The target is a DUF664 domain-containing protein from the Terrabacteria group.

Target sequence: MADLKTALHDHLRAQRAALLLKLEGLSEREARLPRTPTGTNLLGLYKHAAACELGYFGETFGRPSDLALPWEAEGVDPDDNEDMFATEGESMADVLAWSAACFAHADILREHVDGRVGLRSEGNNLPEWDEGRWARYVERLTRIADERA

Starting binder sequence: SSAASKALIKEAKAVTKLSKKKVKKVMEKRERGEDSDDDDEDEVLMLLMMLLYLKLIMMLFKFADPEMAAVIRSMRFPFR

Predicted starting complex, target first:
Amino acid sequence: MADLKTALHDHLRAQRAALLLKLEGLSEREARLPRTPTGTNLLGLYKHAAACELGYFGETFGRPSDLALPWEAEGVDPDDNEDMFATEGESMADVLAWSAACFAHADILREHVDGRVGLRSEGNNLPEWDEGRWARYVERLTRIADERA
Amino acid sequence: SSAASKALIKEAKAVTKLSKKKVKKVMEKRERGEDSDDDDEDEVLMLLMMLLYLKLIMMLFKFADPEMAAVIRSMRFPFR
């Protein structure tokens, strides 16, 4: 079990690094541009992956991080899905630096660093939006990407 | 290939379902004031889920597959 965990962790680190290299090879517009009608974009998926590692390796095992989640800041609407894209206020460099911090925290938390977490309910997978709201979301993401071309 | 993509999607769905079931069980235990167990098997499951997630993202660089995107979004952790 310990050898398997180490091997999986080494592969995970290698895949994080490979994904980062691909993102760094893109223009900011290419990284941000929605690729599906539901707004899936590569930079946002990287941001989302970082958050997921923090949750699944920290929160699940009772080892929360005090690292700030940008979409939980005061004034941010939780229904805007801001864990899934880089907002107007976030440069690509900001998102990559924050994601690196998440991965570092997740690695430390996985090594069973002491910590406790409060109670949480299961969150959203995809928002239950109608086609019109999806279109406005995709348009917002596209506008952000275009402004950085 | 399309066959390889479908196999990856299927495996990611299965692993995600197991991982989210574990998270739900842990959260329910905490609501009752019970300690959660730290289990090497559970950590391996989470590592595998995240590996599959990053593999799906890498495939999306080449293919704009909505089903892959949906699976990735289903892995969202339920933060506050």

All structures and binding effects here were computed rather than measured.

## Variant 1

Changing binder Leu47 to Gly and Ser74 to Thr was predicted to leave the binder less able to bind than the starting design. Leu47, on helix 2, had packed against target Lys5, Leu8, His9, Phe57 and Arg110, while Ser74, on helix 3, met target Asn125. The variant could not be placed reliably. Glycine removes a side chain and tends to loosen helices, making it the likelier culprit, though neither edit was tried alone.

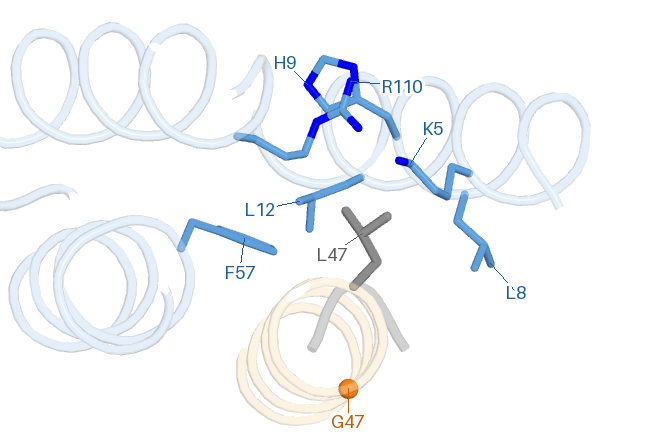
Leu47 to Gly near target Lys5, Leu8 and Phe57, with the old side chain gray, the new residue orange and target residues blue. Dashes in these pictures mark polar contacts in a single prediction; the discussion ignores those that don't recur across predictions.

## Variant 2

With binder Arg73 changed to Glu, modelled binding was far weaker than in the starting design. This helix 3 arginine had hydrogen-bonded to target Thr40 and the Thr38 backbone while resting against Met84 and Leu126. No dependable complex emerged, but the shorter, negative glutamate presumably could not replace its reach or its hydrogen-bond donors.

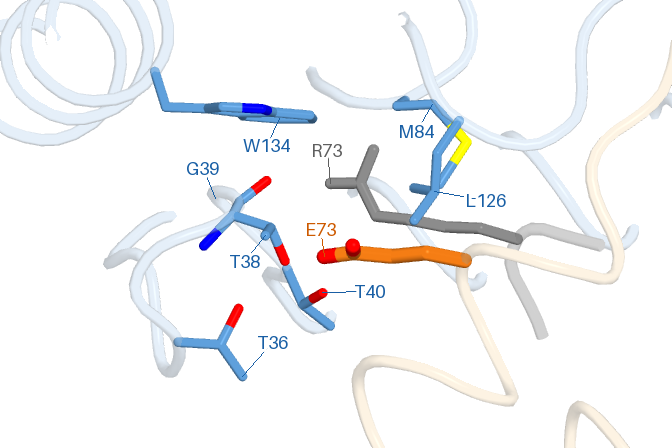
Arg73 to Glu beside target Thr38, Thr40, Met84 and Leu126.

## Variant 3

The computed effect of binder Phe61 to Ile with Ala69 to Ile was strongly negative. Phe61, on helix 2, had sat among target Leu19, Lys22, Leu23, Leu26 and Leu42, and Ala69, on helix 3, against target Thr40. The new arrangement was uncertain. Isoleucine may have been too small for the leucine-rich patch, too bulky beside the threonine, or both.

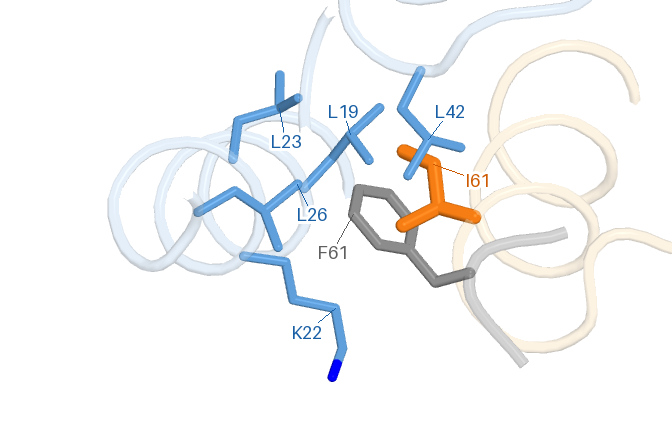
Phe61 to Ile among target Leu19, Leu23, Leu26 and Leu42.

## Variant 4

Applied to the binder, Met50 to Asp was predicted to be highly detrimental to binding. From the middle of helix 2, Met50 had reached target Leu12, Ala49, Cys52, Glu53 and Phe57. No convincing binding mode remained, probably because aspartate would bury a negative charge among nonpolar groups and next to target Glu53.

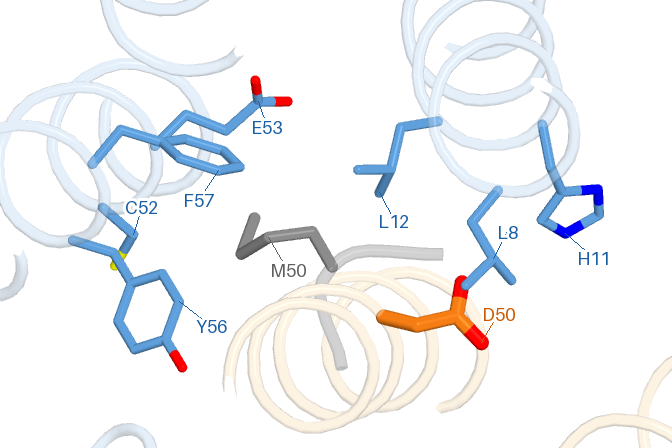
Met50 to Asp near target Leu12, Cys52, Glu53 and Phe57.

## Variant 5

Once Leu60 to Phe was introduced into the binder, binding was expected to improve. Leu60, on helix 2, had only grazed target Leu42 and Leu45, whereas phenylalanine packed against target Arg35, Thr36, Thr40 and Leu45. The larger ring seemed to fill space beside a target loop, outweighing a lost contact between binder Met50 and target Ala49. This became the best design so far, and Phe60 was carried forward.

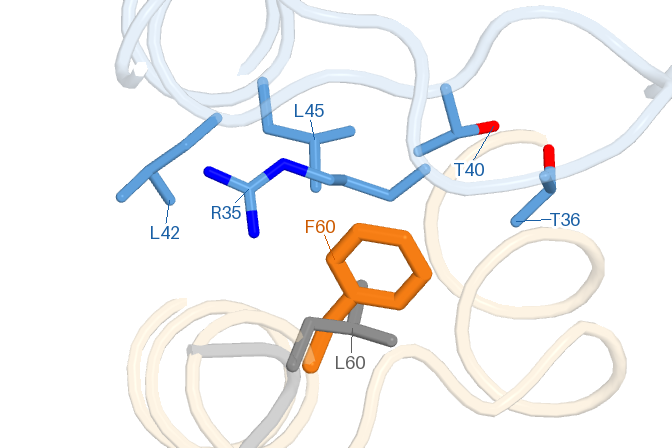
Leu60 to Phe beside target Arg35, Thr36, Thr40 and Leu45.

## Variant 6

Binder Met46 to Ile with Phe77 to Asn fell far below the best design so far in predicted binding. Met46, on helix 2, had lain against target Tyr56, Phe57 and Phe61; in the shifted complex, Ile46 met target Lys5 and Leu126 instead. In the binder's tail, Phe77 had covered target Gly55, Tyr56, Glu59 and Leu119, of which Asn77 kept only Tyr56. Lost hydrophobic packing at either position could explain the drop.

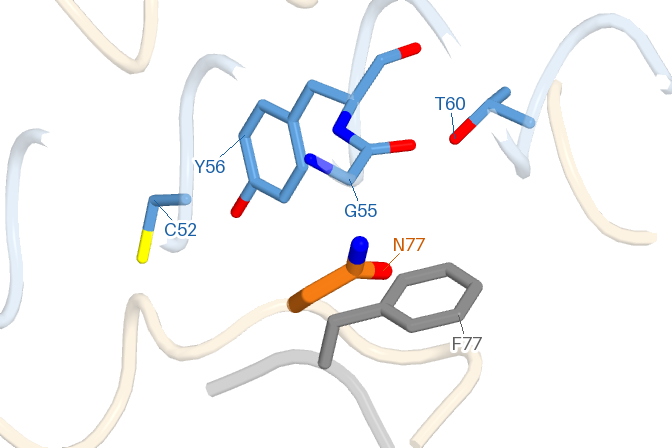
Phe77 to Asn near target Gly55, Tyr56 and Thr60.

## Variant 7

Glu31 to Arg with Leu47 to Met was predicted to leave the binder about as able to bind as before. On helix 1, Glu31 had no lasting contact, and Arg31 merely brushed target Val117 and Leu119. Met47 kept target Lys5, Leu8 and Phe57 and exchanged His9 for Leu12, suggesting that a flexible hydrophobe could stand in for leucine. Binder Arg80 gained a salt bridge to target Glu72, while binder Glu43 lost one to target Arg110. Neither edit was kept.

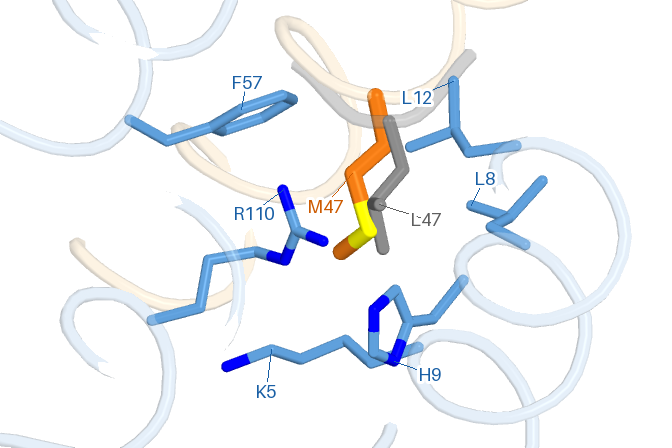
Leu47 to Met among target Lys5, Leu8, His9, Leu12 and Phe57.

## Variant 8

With binder Arg73 changed to Thr, computed binding was weaker than in the best design so far. There, arginine had leaned on target Met84 and Leu126. Threonine made no consistent contact, probably because it was too short. The binder also shifted, and its Val23 lost touch with target Tyr56.

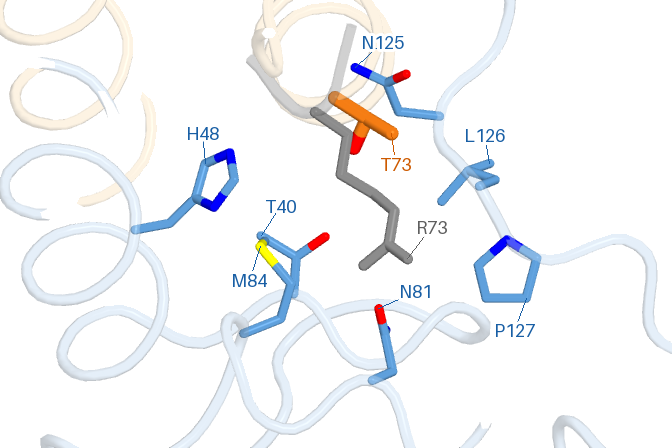
Arg73 to Thr near target Thr40, Met84 and Leu126.

## Variant 9

The predicted effect of binder Ala70 to Pro on binding was negative. Ala70 had only skimmed target Asn125, so losing that contact explained little. Proline may have disturbed helix 3, since it restricts the backbone and lacks an amide hydrogen. Farther away, binder Glu43 stopped packing against target Lys5, as did binder Met46 against target Tyr56.

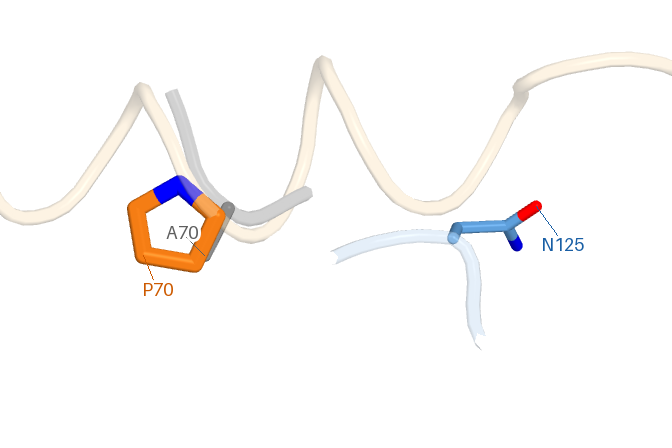
Ala70 to Pro beside target Asn125.

## Variant 10

Applied together, binder Ile72 to Ala and Ser74 to Gln were predicted to harm binding greatly. On helix 3, Ile72 had contacted target Leu45 and made a backbone hydrogen bond to target His48, while Ser74 touched target Asn125. The variant had no trustworthy placement. Alanine may have left a gap over the leucine, but a cost from the longer glutamine could not be excluded.

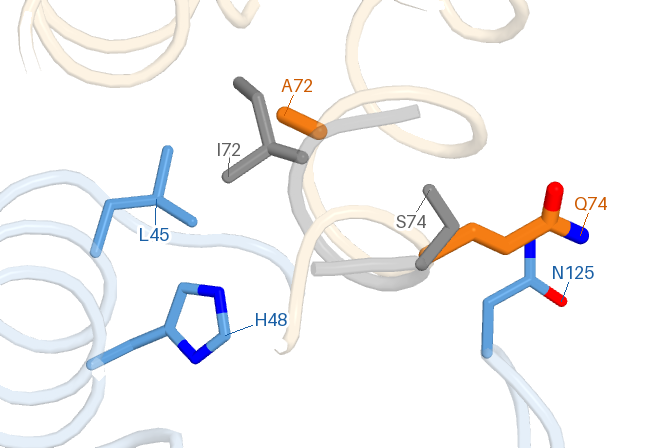
Ile72 to Ala and Ser74 to Gln near target Leu45, His48 and Asn125.

## Variant 11

When Glu31 to Arg and Met50 to Ile were introduced into the binder, binding was expected to weaken. Position 31 had no stable contact before or after. Met50 had engaged target Leu12, Cys52, Glu53 and Phe57, but the binder now sat differently, with Ile50 against target Leu8, Trp134 and Tyr137. Branched isoleucine may have lacked the reach for the original site, although the pairing left the cause unproven.

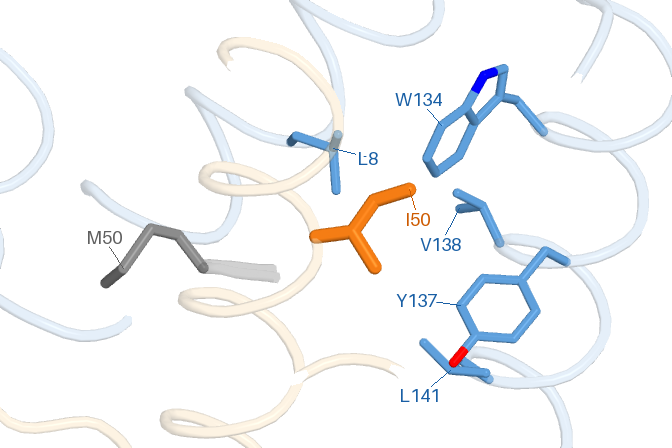
Met50 to Ile in the new pose, near target Leu8, Trp134 and Tyr137.

## Variant 12

Binder Lys20 to Ser with Leu51 to Glu greatly underperformed the best design so far in modelled binding. Lys20, on helix 1, had scarcely reached target Tyr56, whereas Leu51, on helix 2, had nestled against target His11, Leu12 and Gln15. The complex could no longer be modelled with confidence. Putting a charge into that packed position seemed the more plausible cause.

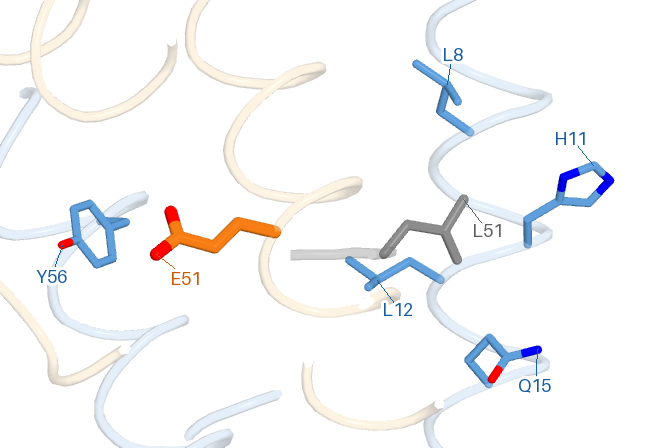
Leu51 to Glu beside target His11, Leu12 and Gln15.

## Variant 13

Val44 to Gln with Phe60 to Leu was predicted to leave the binder far less able to bind. Val44, on helix 2, had touched target Leu4, Lys5 and Leu8, and polar glutamine lost Leu8. Returning binder position 60 to leucine reduced its packing against target Arg35, Thr40 and Leu45 to glancing contacts and gave up Thr36. That undid an earlier gain, and the glutamine may have added to the cost.

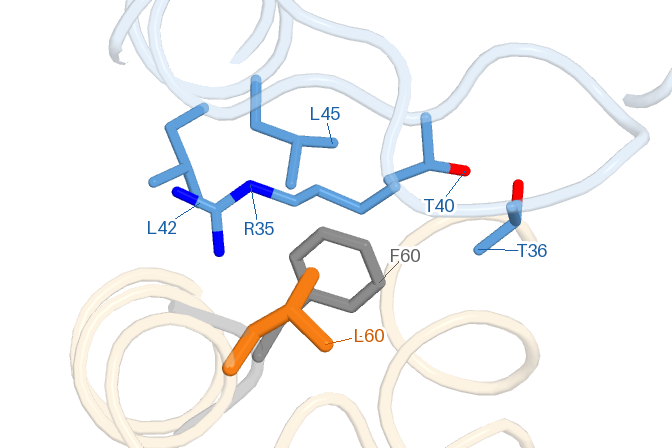
Phe60 to Leu near target Arg35, Thr36, Thr40 and Leu45.

## Variant 14

With binder Leu47 to Phe and Arg80 to Pro, computed binding was much weaker than in the best design so far. The binder took a different position, with Phe47 against target Trp134 rather than leucine's partners, target Lys5, Leu8, His9 and Phe57. At the binder's C terminus, proline lost only faint contacts with target Glu72 and Arg120. The rigid ring may not have fitted where methionine had, though the edits were not separated.

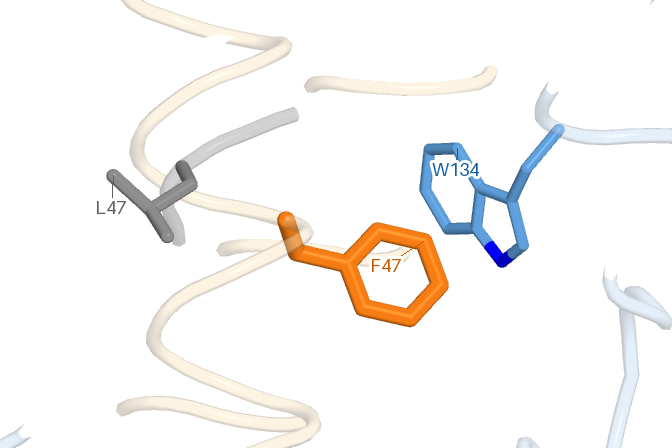
Leu47 to Phe in the new pose, beside target Trp134.

## Variant 15

The modelled effect of binder Leu54 to Arg was strongly negative. Leu54, on helix 2, had been tucked against target Leu12, Gln15 and Arg16, and the variant found no reliable fit. A long, positive side chain would probably crowd this site and repel target Arg16.

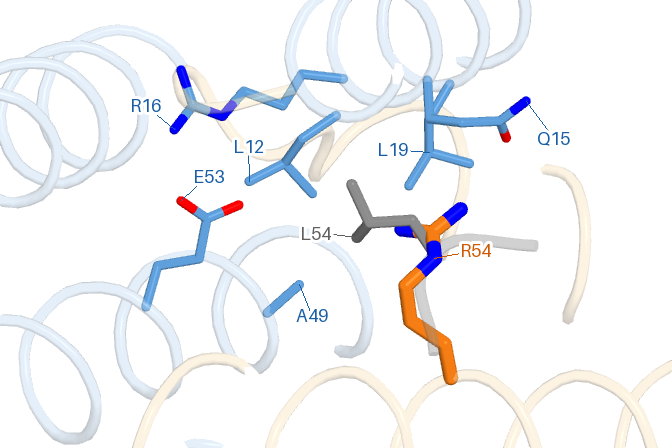
Leu54 to Arg among target Leu12, Gln15 and Arg16.

## Variant 16

Applied to the binder, Met49 to Arg with Arg73 to Gln was predicted to be detrimental to binding. On helix 2, Arg49 preserved methionine's packing against target Tyr56 and added a hydrogen bond to it. Gln73, however, lost target Met84 and Leu126 and only grazed Thr38 and Asn81. Given the earlier single edits at position 73, removing that arginine likely contributed.

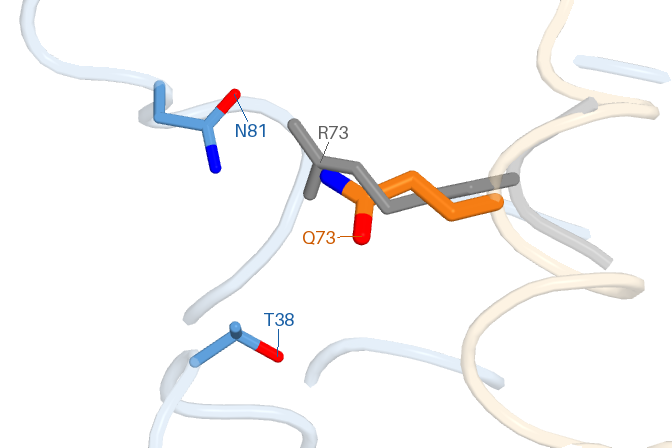
Arg73 to Gln near target Thr38 and Asn81.

## Variant 17

Once Tyr53 to Met and Ala64 to Pro were introduced into the binder, binding was expected to improve greatly. Tyr53, on helix 2, had made no persistent contact, whereas methionine packed against target Ala49 and Cys52. In the following loop, Ala64 had brushed target Arg35 and Thr36, and proline settled against Arg35. Binder Met50 also gained target Tyr56. Flexible methionine may have fitted better than a ring, and proline may have steadied the loop, but their shares were unknown. Both edits were kept.

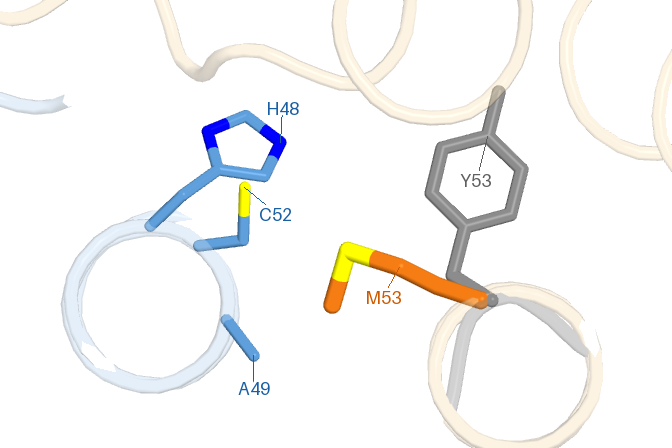
Tyr53 to Met beside target His48, Ala49 and Cys52.

## The best design and what the predictions favor

Variant 17 was the best overall, with predicted binding far better than the start. It carried Tyr53 to Met, Leu60 to Phe and Ala64 to Pro.

Final binder sequence: SSAASKALIKEAKAVTKLSKKKVKKVMEKRERGEDSDDDDEDEVLMLLMMLLMLKLIMMFFKFPDPEMAAVIRSMRFPFR

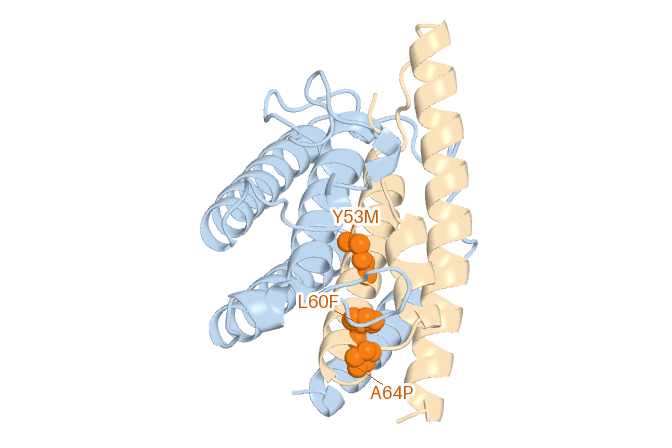
The final complex, with the target pale blue, the binder pale orange and side chains that differ from the start as orange spheres.

The predictions favor a continuous hydrophobic face on binder helix 2. Binder Val44, Leu47, Leu51 and Leu54 followed the target's first helix, while binder Met46 and Met50 met target Tyr56 and Phe57. Leucine or methionine appears suitable at binder position 47, methionine at 50, and phenylalanine at 60 and probably 61. Met53 and Pro64 are supported as a pair.

Beyond that helix, the predictions favor keeping the binder's long Arg73 and probably its hydrophobic Ile72 and Phe77. The final model also retained salt bridges from binder Asp40 and Glu43 to target Lys5, and from binder Arg76 to target Asp83, though none of these residues was edited.

The clearest things to avoid in the binder are aspartate at 50, arginine at 54, shorter replacements for Arg73 and proline at 70. Paired edits also argue, less firmly, against glycine or phenylalanine at 47, isoleucine at 46, 50 or 61, and polar side chains at 44, 51 or 77.